Redesigning a nanobody against a muconolactone isomerase domain

The starting design is a 115-residue nanobody that sits across two loops and an acidic helix of a bacterial muconolactone isomerase domain-containing protein. Every structure and binding outcome here is a prediction from a modelled interface, not a measurement.

Target: MKYLVIGNEGPGFFSSDEAIEIIENVVLPAFEELEELETEGSLVGGVPVGERSLAFIIEADSHDDVDRTLRSLPMWGAMEWEVTPLQDFELRTQQEREILKDLKKKS

Starting design: EVQLVESGGGLVQTGDSLRLSCAASGSSISKKDLAWFRQAPGKQRELVARVFRAGGTKYADFAKVRFTISRDTAKQTVYLQMSSLRPEDTAVYYCAVKIGDDIYWGQGTQVTVSS

The predicted pose of the binder on its target:
Amino acid sequence: MKYLVIGNEGPGFFSSDEAIEIIENVVLPAFEELEELETEGSLVGGVPVGERSLAFIIEADSHDDVDRTLRSLPMWGAMEWEVTPLQDFELRTQQEREILKDLKKKS
Amino acid sequence: EVQLVESGGGLVQTGDSLRLSCAASGSSISKKDLAWFRQAPGKQRELVARVFRAGGTKYADFAKVRFTISRDTAKQTVYLQMSSLRPEDTAVYYCAVKIGDDIYWGQGTQVTVSS
Repeated sequence: MKYLVIGNEGPGFFSSDEAIEIIENVVLPAFEELEELETEGSLVGGVPVGERSLAFIIEADSHDDVDRTLRSLPMWGAMEWEVTPLQDFELRTQQEREILKDLKKKS
Repeated sequence: EVQLVESGGGLVQTGDSLRLSCAASGSSISKKDLAWFRQAPGKQRELVARVFRAGGTKYADFAKVRFTISRDTAKQTVYLQMSSLRPEDTAVYYCAVKIGDDIYWGQGTQVTVSS
């Protein structure tokens, strides 16, 4: 199943020293894990241009698997996450054709 | 506009506990990056503890076991609970909030820990 994942605005920094430490120990390790998931083919997406956020689609077998994957990211506690299950276009096309068929019968 | 007012500092003895408060006005502190910093005489201002906008926390090494940062959005207040205080904790403590690209600082509260 496919899930749309949005990681909202990343952490603010109070000083250059703090930014260095968070980038080295939280941000870069999180991106390394995301790149590995992308290389494995279970994730596609990136960083919205000009934003400090994440936007990707992940393939997983269950909601529990998505939650486990996101919770393993070093940035889990530093970002706000939204997860939306996605329906395939083909299935939705079929549903819309059935709706159209029913509406034409009633008119 | 945004104002931060620290309170709860004072003179205490080694081993004492102290809770600092930071009252915020002019903007909500909900889902904001918040921090406590300190500055001892002749030293640079240094991070003590922070709360990420998503609720995670991070502490300086000297604070990891002894200090706890928290926020109360209903009271618009940031707290720093300090325990097992030591003379090296003597400093002016500042709270800070980041809103957009701007950082707002309080005026600070003095903490003095005697031997």

Numbering runs sequentially along each chain, with no antibody scheme. The target's Phe14 nestles among binder residues Asp33, Ala35, Phe37, Arg50, Ala96, Lys98 and Ile103. Nearby, the binder's Lys31, Arg50, Arg53 and Lys58 form salt bridges with target Glu80, Glu18, Glu9 and Glu21, respectively. Each round makes substitutions in the binder, working from the best design so far.

Round 1 combines Leu34His in CDR1 with Arg53His in CDR2. Leu34 only grazes target Phe14, while Arg53 pairs with target Glu9. Predicted affinity is higher than at the start, and both substitutions carry forward. His34 remains peripheral, but His53 trades the salt bridge for hydrogen bonds to the target backbone at Glu9 and Ala78. Tying those segments together may explain the gain, though neither substitution is tested alone.

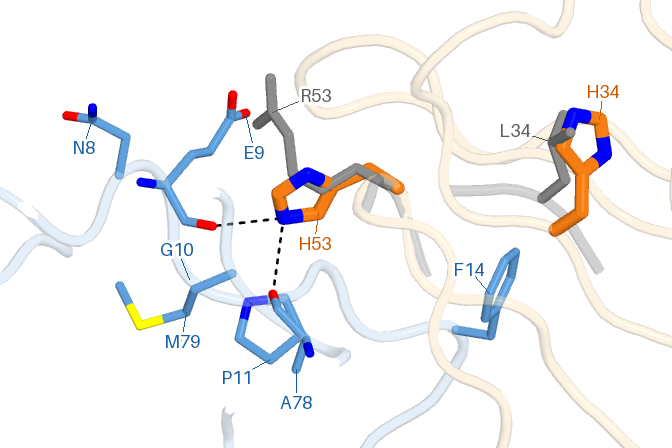
Arg53His and Leu34His near target Glu9, Phe14 and Ala78, with old side chains gray, new ones orange and target residues blue. The close-ups each come from a single predicted structure, whose polar contacts are dashed; some don't hold up in repeat predictions, and the text doesn't count them.

Round 2 tries Asp33Thr and Phe52Tyr. Asp33, in CDR1, hydrogen-bonds to the target's Gly12 backbone and touches Phe14. Phe52, in CDR2, rests against target Pro11, Ile22, Gly77 and Ala78. Predicted binding worsens sharply. No reliable pose emerges, so contacts cannot show which change is responsible.

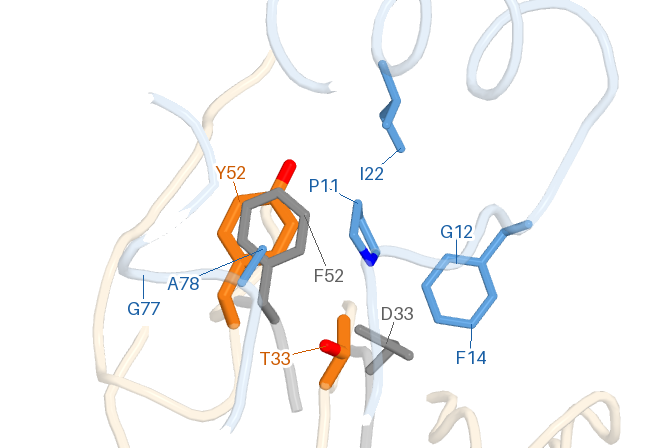
Phe52Tyr and Asp33Thr with target Pro11, Gly12, Phe14 and Ile22.

Round 3 tests Asp33Leu alone, replacing the same partner of target Gly12 and Phe14. The result is a looser predicted binder than the best design so far. Its placement is uncertain, but leucine's side chain cannot hydrogen-bond, which plausibly costs the link to Gly12.

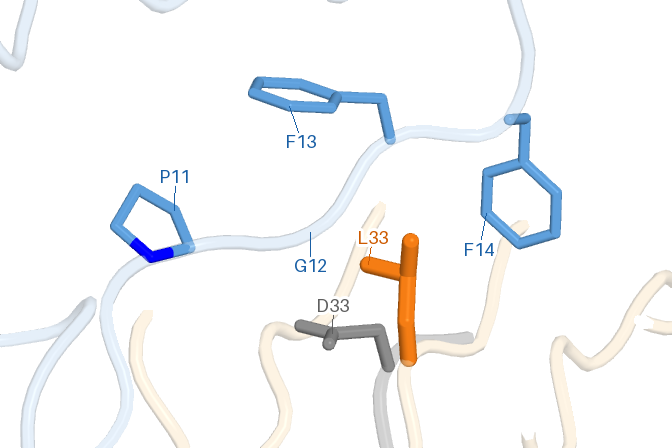
Asp33Leu beside target residues Pro11 through Phe14.

Round 4 pairs Gly55Arg in CDR2 with Ala96Ile in CDR3. Gly55 brushes target Gly77, and Ala96 lies against target Phe14. For this pair, computed binding is far lower. The model offers no dependable pose, so crowding by the two larger side chains is only a guess.

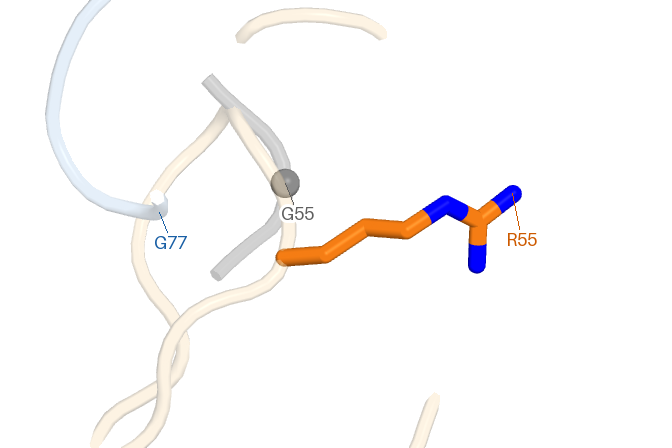
Gly55Arg beside target Gly77.

Round 5 makes Lys58Tyr in CDR2. The lysine lies along the target helix, pairing with Glu21 and touching Ile22 and Val26. Predicted affinity is far higher than that of the best design so far, and the tyrosine stays. It keeps all three neighbors, adds target Asn25, and hydrogen-bonds to both Glu21 and Asn25. The binder's framework residues Phe37 and Leu47 also gain contact with target Glu18. A broad ring with a polar tip seems to suit this partly greasy, partly polar surface.

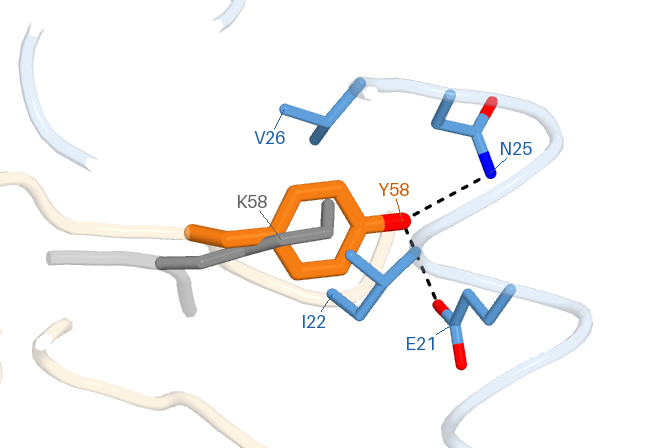
Lys58Tyr with target Glu21, Ile22, Asn25 and Val26.

Round 6 tries Arg50Asp and Tyr58Phe. Arg50, in CDR2, pairs with the target's Glu18, hydrogen-bonds to its Gly12 backbone and touches Phe14 and Ile22, while Tyr58 holds the helix. Modelled binding worsens. Asp50 puts a negative charge near Glu18, and Phe58 keeps the ring contacts without the hydrogen bonds. Either could account for the decline.

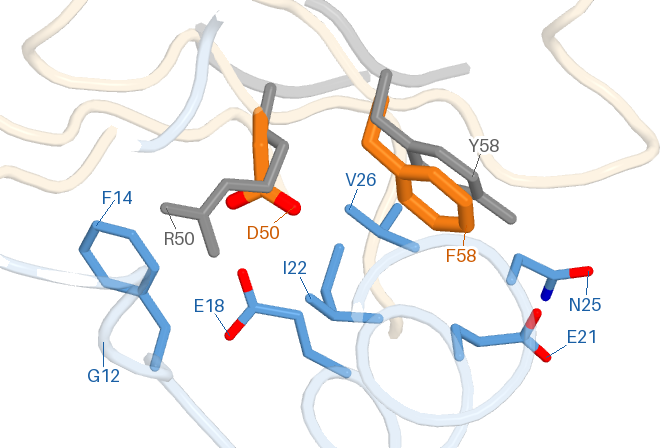
Tyr58Phe and Arg50Asp with target Gly12, Glu18, Glu21 and Asn25.

Round 7 combines Arg50Thr with Ala54Phe. Arg50 spans target Gly12 and Glu18, and Ala54, also in CDR2, touches target Ala78 and Met79. This variant is expected to be a much looser binder. It cannot be placed reliably, though threonine is probably too short to do arginine's job.

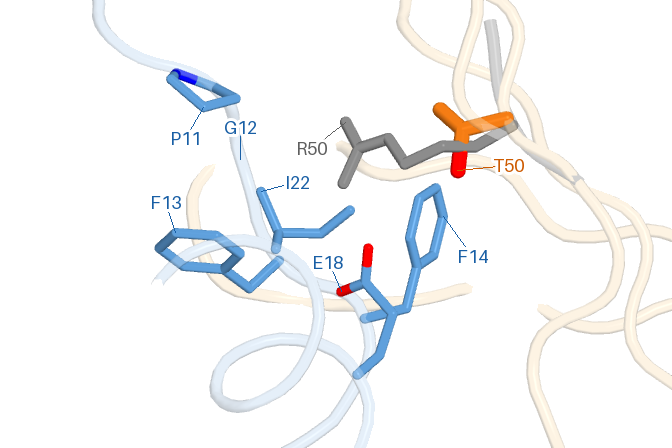
Arg50Thr, laid onto the earlier design's pose, near target Gly12, Phe14 and Glu18.

Round 8 makes Phe52Asp, replacing the ring that sits among target Pro11, Ile22, Gly77 and Ala78. For this substitution, predicted binding is far lower. There is no trustworthy pose, but a small charged group likely fits this nonpolar patch poorly, since burying a charge without a partner is costly.

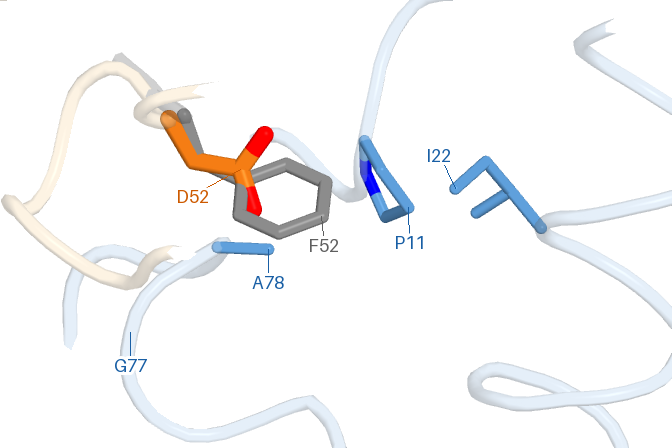
Phe52Asp with target Pro11, Ile22, Gly77 and Ala78.

Round 9 joins Ala54Ile, beside target Ala78 and Met79, with Tyr58Phe, where the tyrosine bonds to target Glu21 and Asn25. Affinity is predicted to be lower than for the best design so far. Ile54 extends to target Gly77 and Glu80, but the helix hydrogen bonds disappear, as does the one from binder Asp33 to target Gly12. The extra contact apparently does not repay those losses.

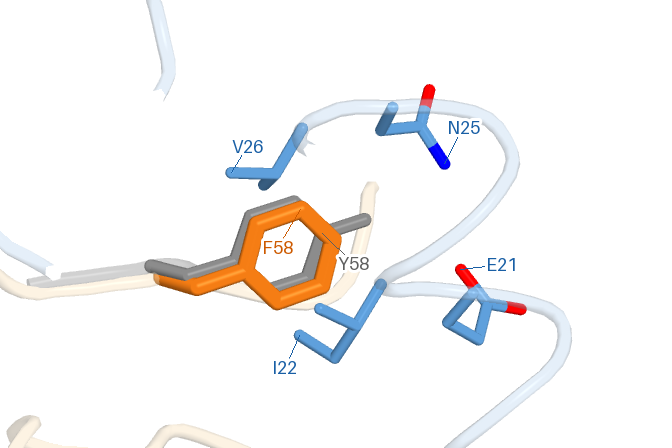
Tyr58Phe with target Glu21, Ile22, Asn25 and Val26.

Round 10 tries Arg50Leu and, in CDR3, Ile103Phe. Both original residues touch target Phe14, with Arg50 also holding Gly12 and Glu18. Computed binding worsens greatly. Phe103 adds contact with target Phe13, but Leu50 makes neither of arginine's polar links. Binder Asp33 also loses its Gly12 bond, and binder Lys98 ends up near the target's like-charged Arg52. The disrupted polar network is a likely cause.

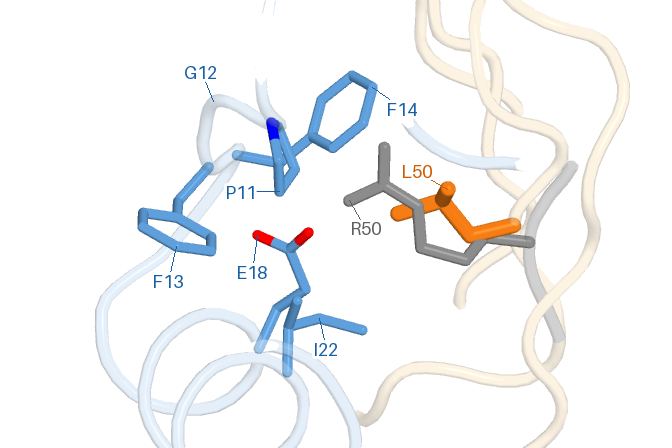
Arg50Leu with target Gly12, Phe14, Glu18 and Ile22.

Round 11 makes Asp33Glu and the reversion His34Leu. Asp33 contacts target Gly12 and Phe14, while His34 hardly reaches Phe14. The result is a tighter predicted binder, and both substitutions are kept. Glu33 preserves the Gly12 hydrogen bond and adds contact with target Pro11, while Leu34 stays marginal. The longer acidic side chain may fit the loop better, although the reversion could also contribute.

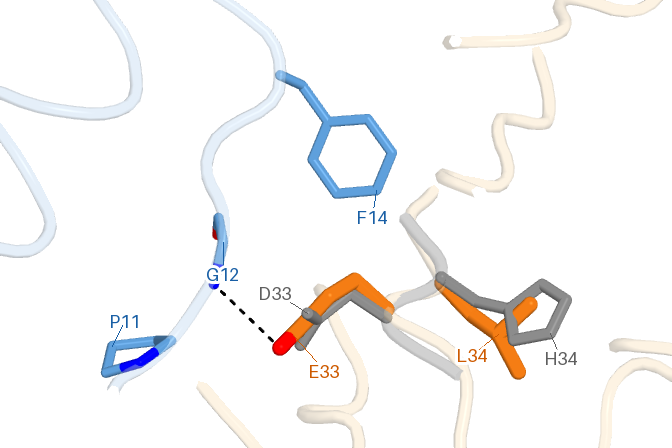
Asp33Glu and His34Leu with target Pro11, Gly12 and Phe14.

Round 12 pairs Ala54Pro with Tyr58Ile, changing the residues that meet target Ala78 and Met79 and the helix from Glu21 to Val26. For this pair, modelled binding is far lower. Pro54 gains target Gly77 and Glu80, but Ile58 retains only Ile22 and Val26, and binder Glu33 lets go of target Pro11 and Gly12. The grip seems to suffer at both helix and loop.

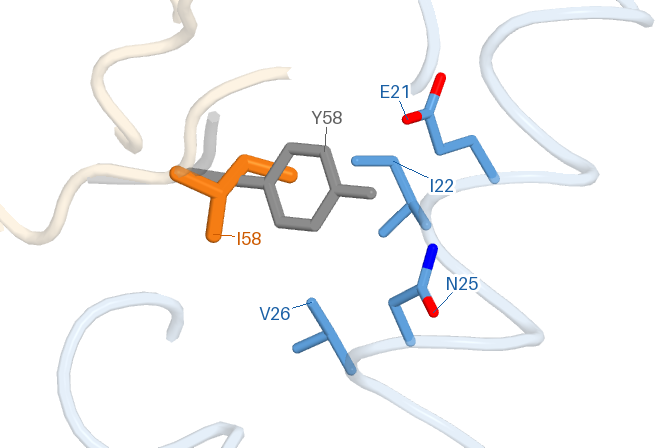
Tyr58Ile with target Glu21, Ile22, Asn25 and Val26.

Round 13 tries Arg50Tyr and Lys98His. Arg50 links target Gly12 and Glu18, and Lys98, in CDR3, rests on target Gly12 and Phe14. Predicted affinity falls far below that of the best design so far. Tyr50 still hydrogen-bonds to Gly12, and His98 bonds to the target's Phe13 backbone. However, the Glu18 salt bridge and binder Glu33's hydrogen bond are gone, which suggests that size and polarity may not replace arginine's charge.

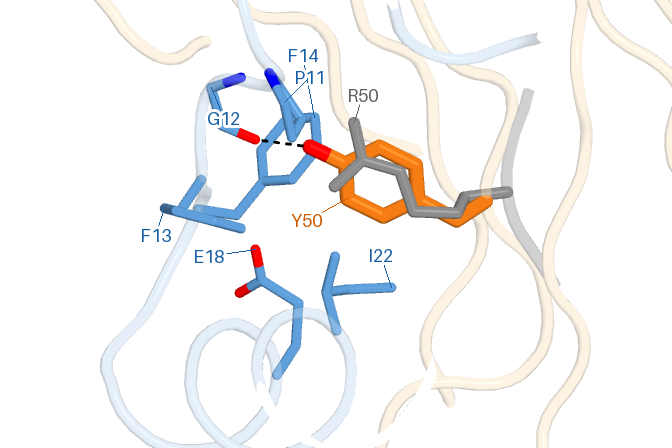
Arg50Tyr with target Gly12, Phe14, Glu18 and Ile22.

Round 14 combines Lys31Asn in CDR1 with His53Arg. Lys31 now only skims target Glu80, while His53 bonds to the target backbone at Glu9 and Ala78. Predicted binding worsens. Asn31 finds no lasting contact, and Arg53 regains the Glu9 salt bridge but gives up the backbone bonds. As in round 1, this points toward histidine at position 53 without isolating it.

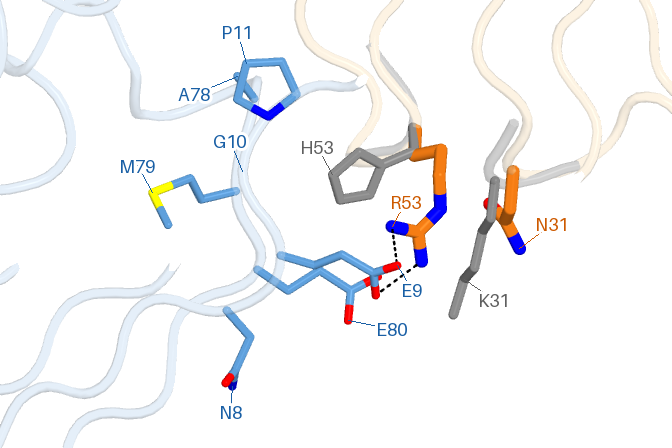
His53Arg and Lys31Asn with target Glu9, Ala78 and Glu80.

Round 15 makes Arg50Leu and Gly56Glu in CDR2. Arg50 holds target Gly12 and Glu18, and Gly56 bonds backbone to backbone with target Gly77. The variant is modelled as a much looser binder. Glu56 still bonds to Gly77, but Leu50 lacks arginine's polar links, binder Ala54 slips off target Ala78 and Met79, and binder Lys98 again nears target Arg52. Both substitutions may contribute.

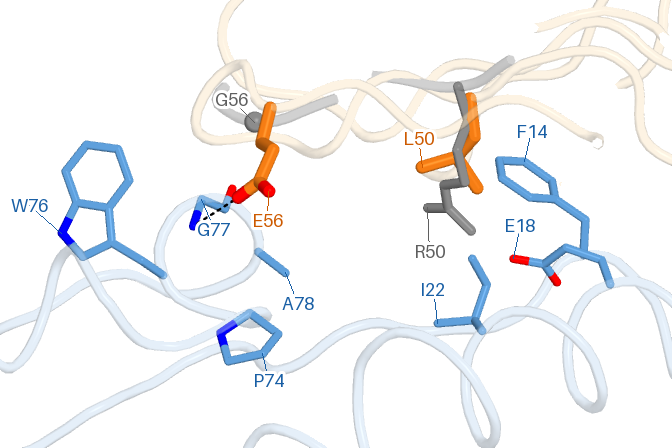
Arg50Leu and Gly56Glu with target Phe14, Glu18 and Gly77.

Round 16 tries Phe52Lys and Lys98Arg. Phe52 covers the patch around target Pro11 and Ile22, and Lys98 touches target Gly12 and Phe14. For these substitutions, computed binding is far lower. No convincing pose results, but the outcome fits round 8's suggestion that this patch tolerates charge poorly.

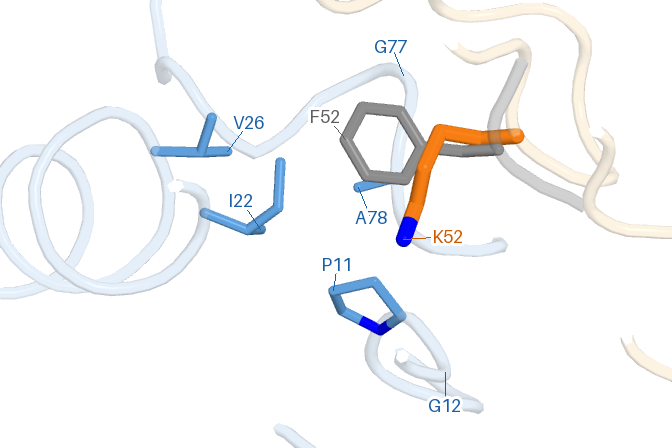
Phe52Lys, laid onto the earlier design's pose, near target Pro11, Ile22 and Ala78.

Round 17 makes Ser30Asp at a CDR1 position with no persistent target contact. Predicted affinity is about the same, and the serine is retained. Aspartate finds no partner either, which probably explains the indifference.

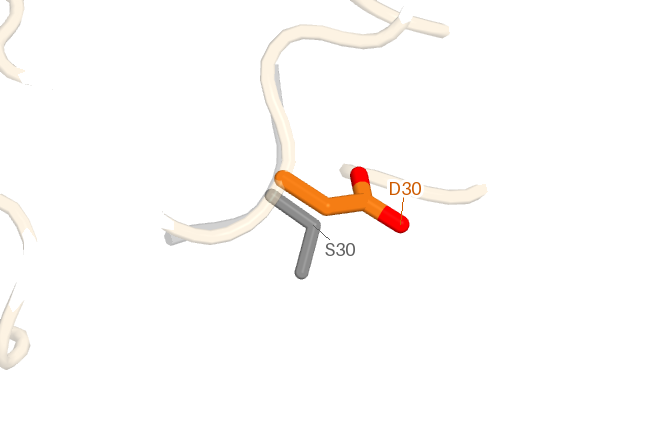
Ser30Asp, with no target residue close enough to draw.

The best design overall comes from round 11. It carries Asp33Glu, Arg53His and Lys58Tyr, has a confidently modelled interface, and is predicted to bind far better than the start.

Final design: EVQLVESGGGLVQTGDSLRLSCAASGSSISKKELAWFRQAPGKQRELVARVFHAGGTYYADFAKVRFTISRDTAKQTVYLQMSSLRPEDTAVYYCAVKIGDDIYWGQGTQVTVSS

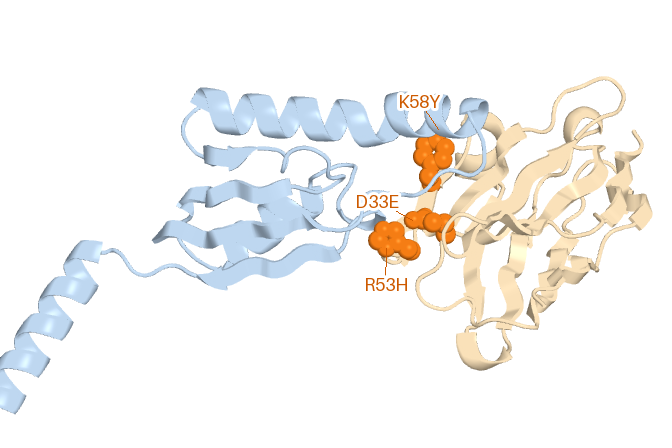
The final complex, with the target pale blue, the binder pale orange and side chains that differ from the start as orange spheres.

The predictions favor a binder that surrounds the target's Phe14 and hydrogen-bonds to the backbone nearby. At binder position 33 they favor an acidic side chain, probably glutamate, reaching target Gly12. At position 50 they favor arginine, which links Gly12 to Glu18, though its replacements always came with a second substitution. Position 52 suits phenylalanine against the nonpolar patch, and position 53 seems to suit histidine between target Glu9 and Ala78. The clearest gain is tyrosine at 58, offering the target helix both a ring and a hydroxyl.

The predictions argue against a charge at binder position 52, leucine at 33, and giving up Arg50 or the Tyr58 hydroxyl. Larger side chains at 54, 55, 56, 96 and 103 appear only in pairs that fare worse, so their individual effects remain unclear. Despite the target's many glutamates, the favored design does not meet each with a positive charge: it keeps the salt bridge to Glu18 and relies on close packing and hydrogen bonds at Glu9 and Glu21.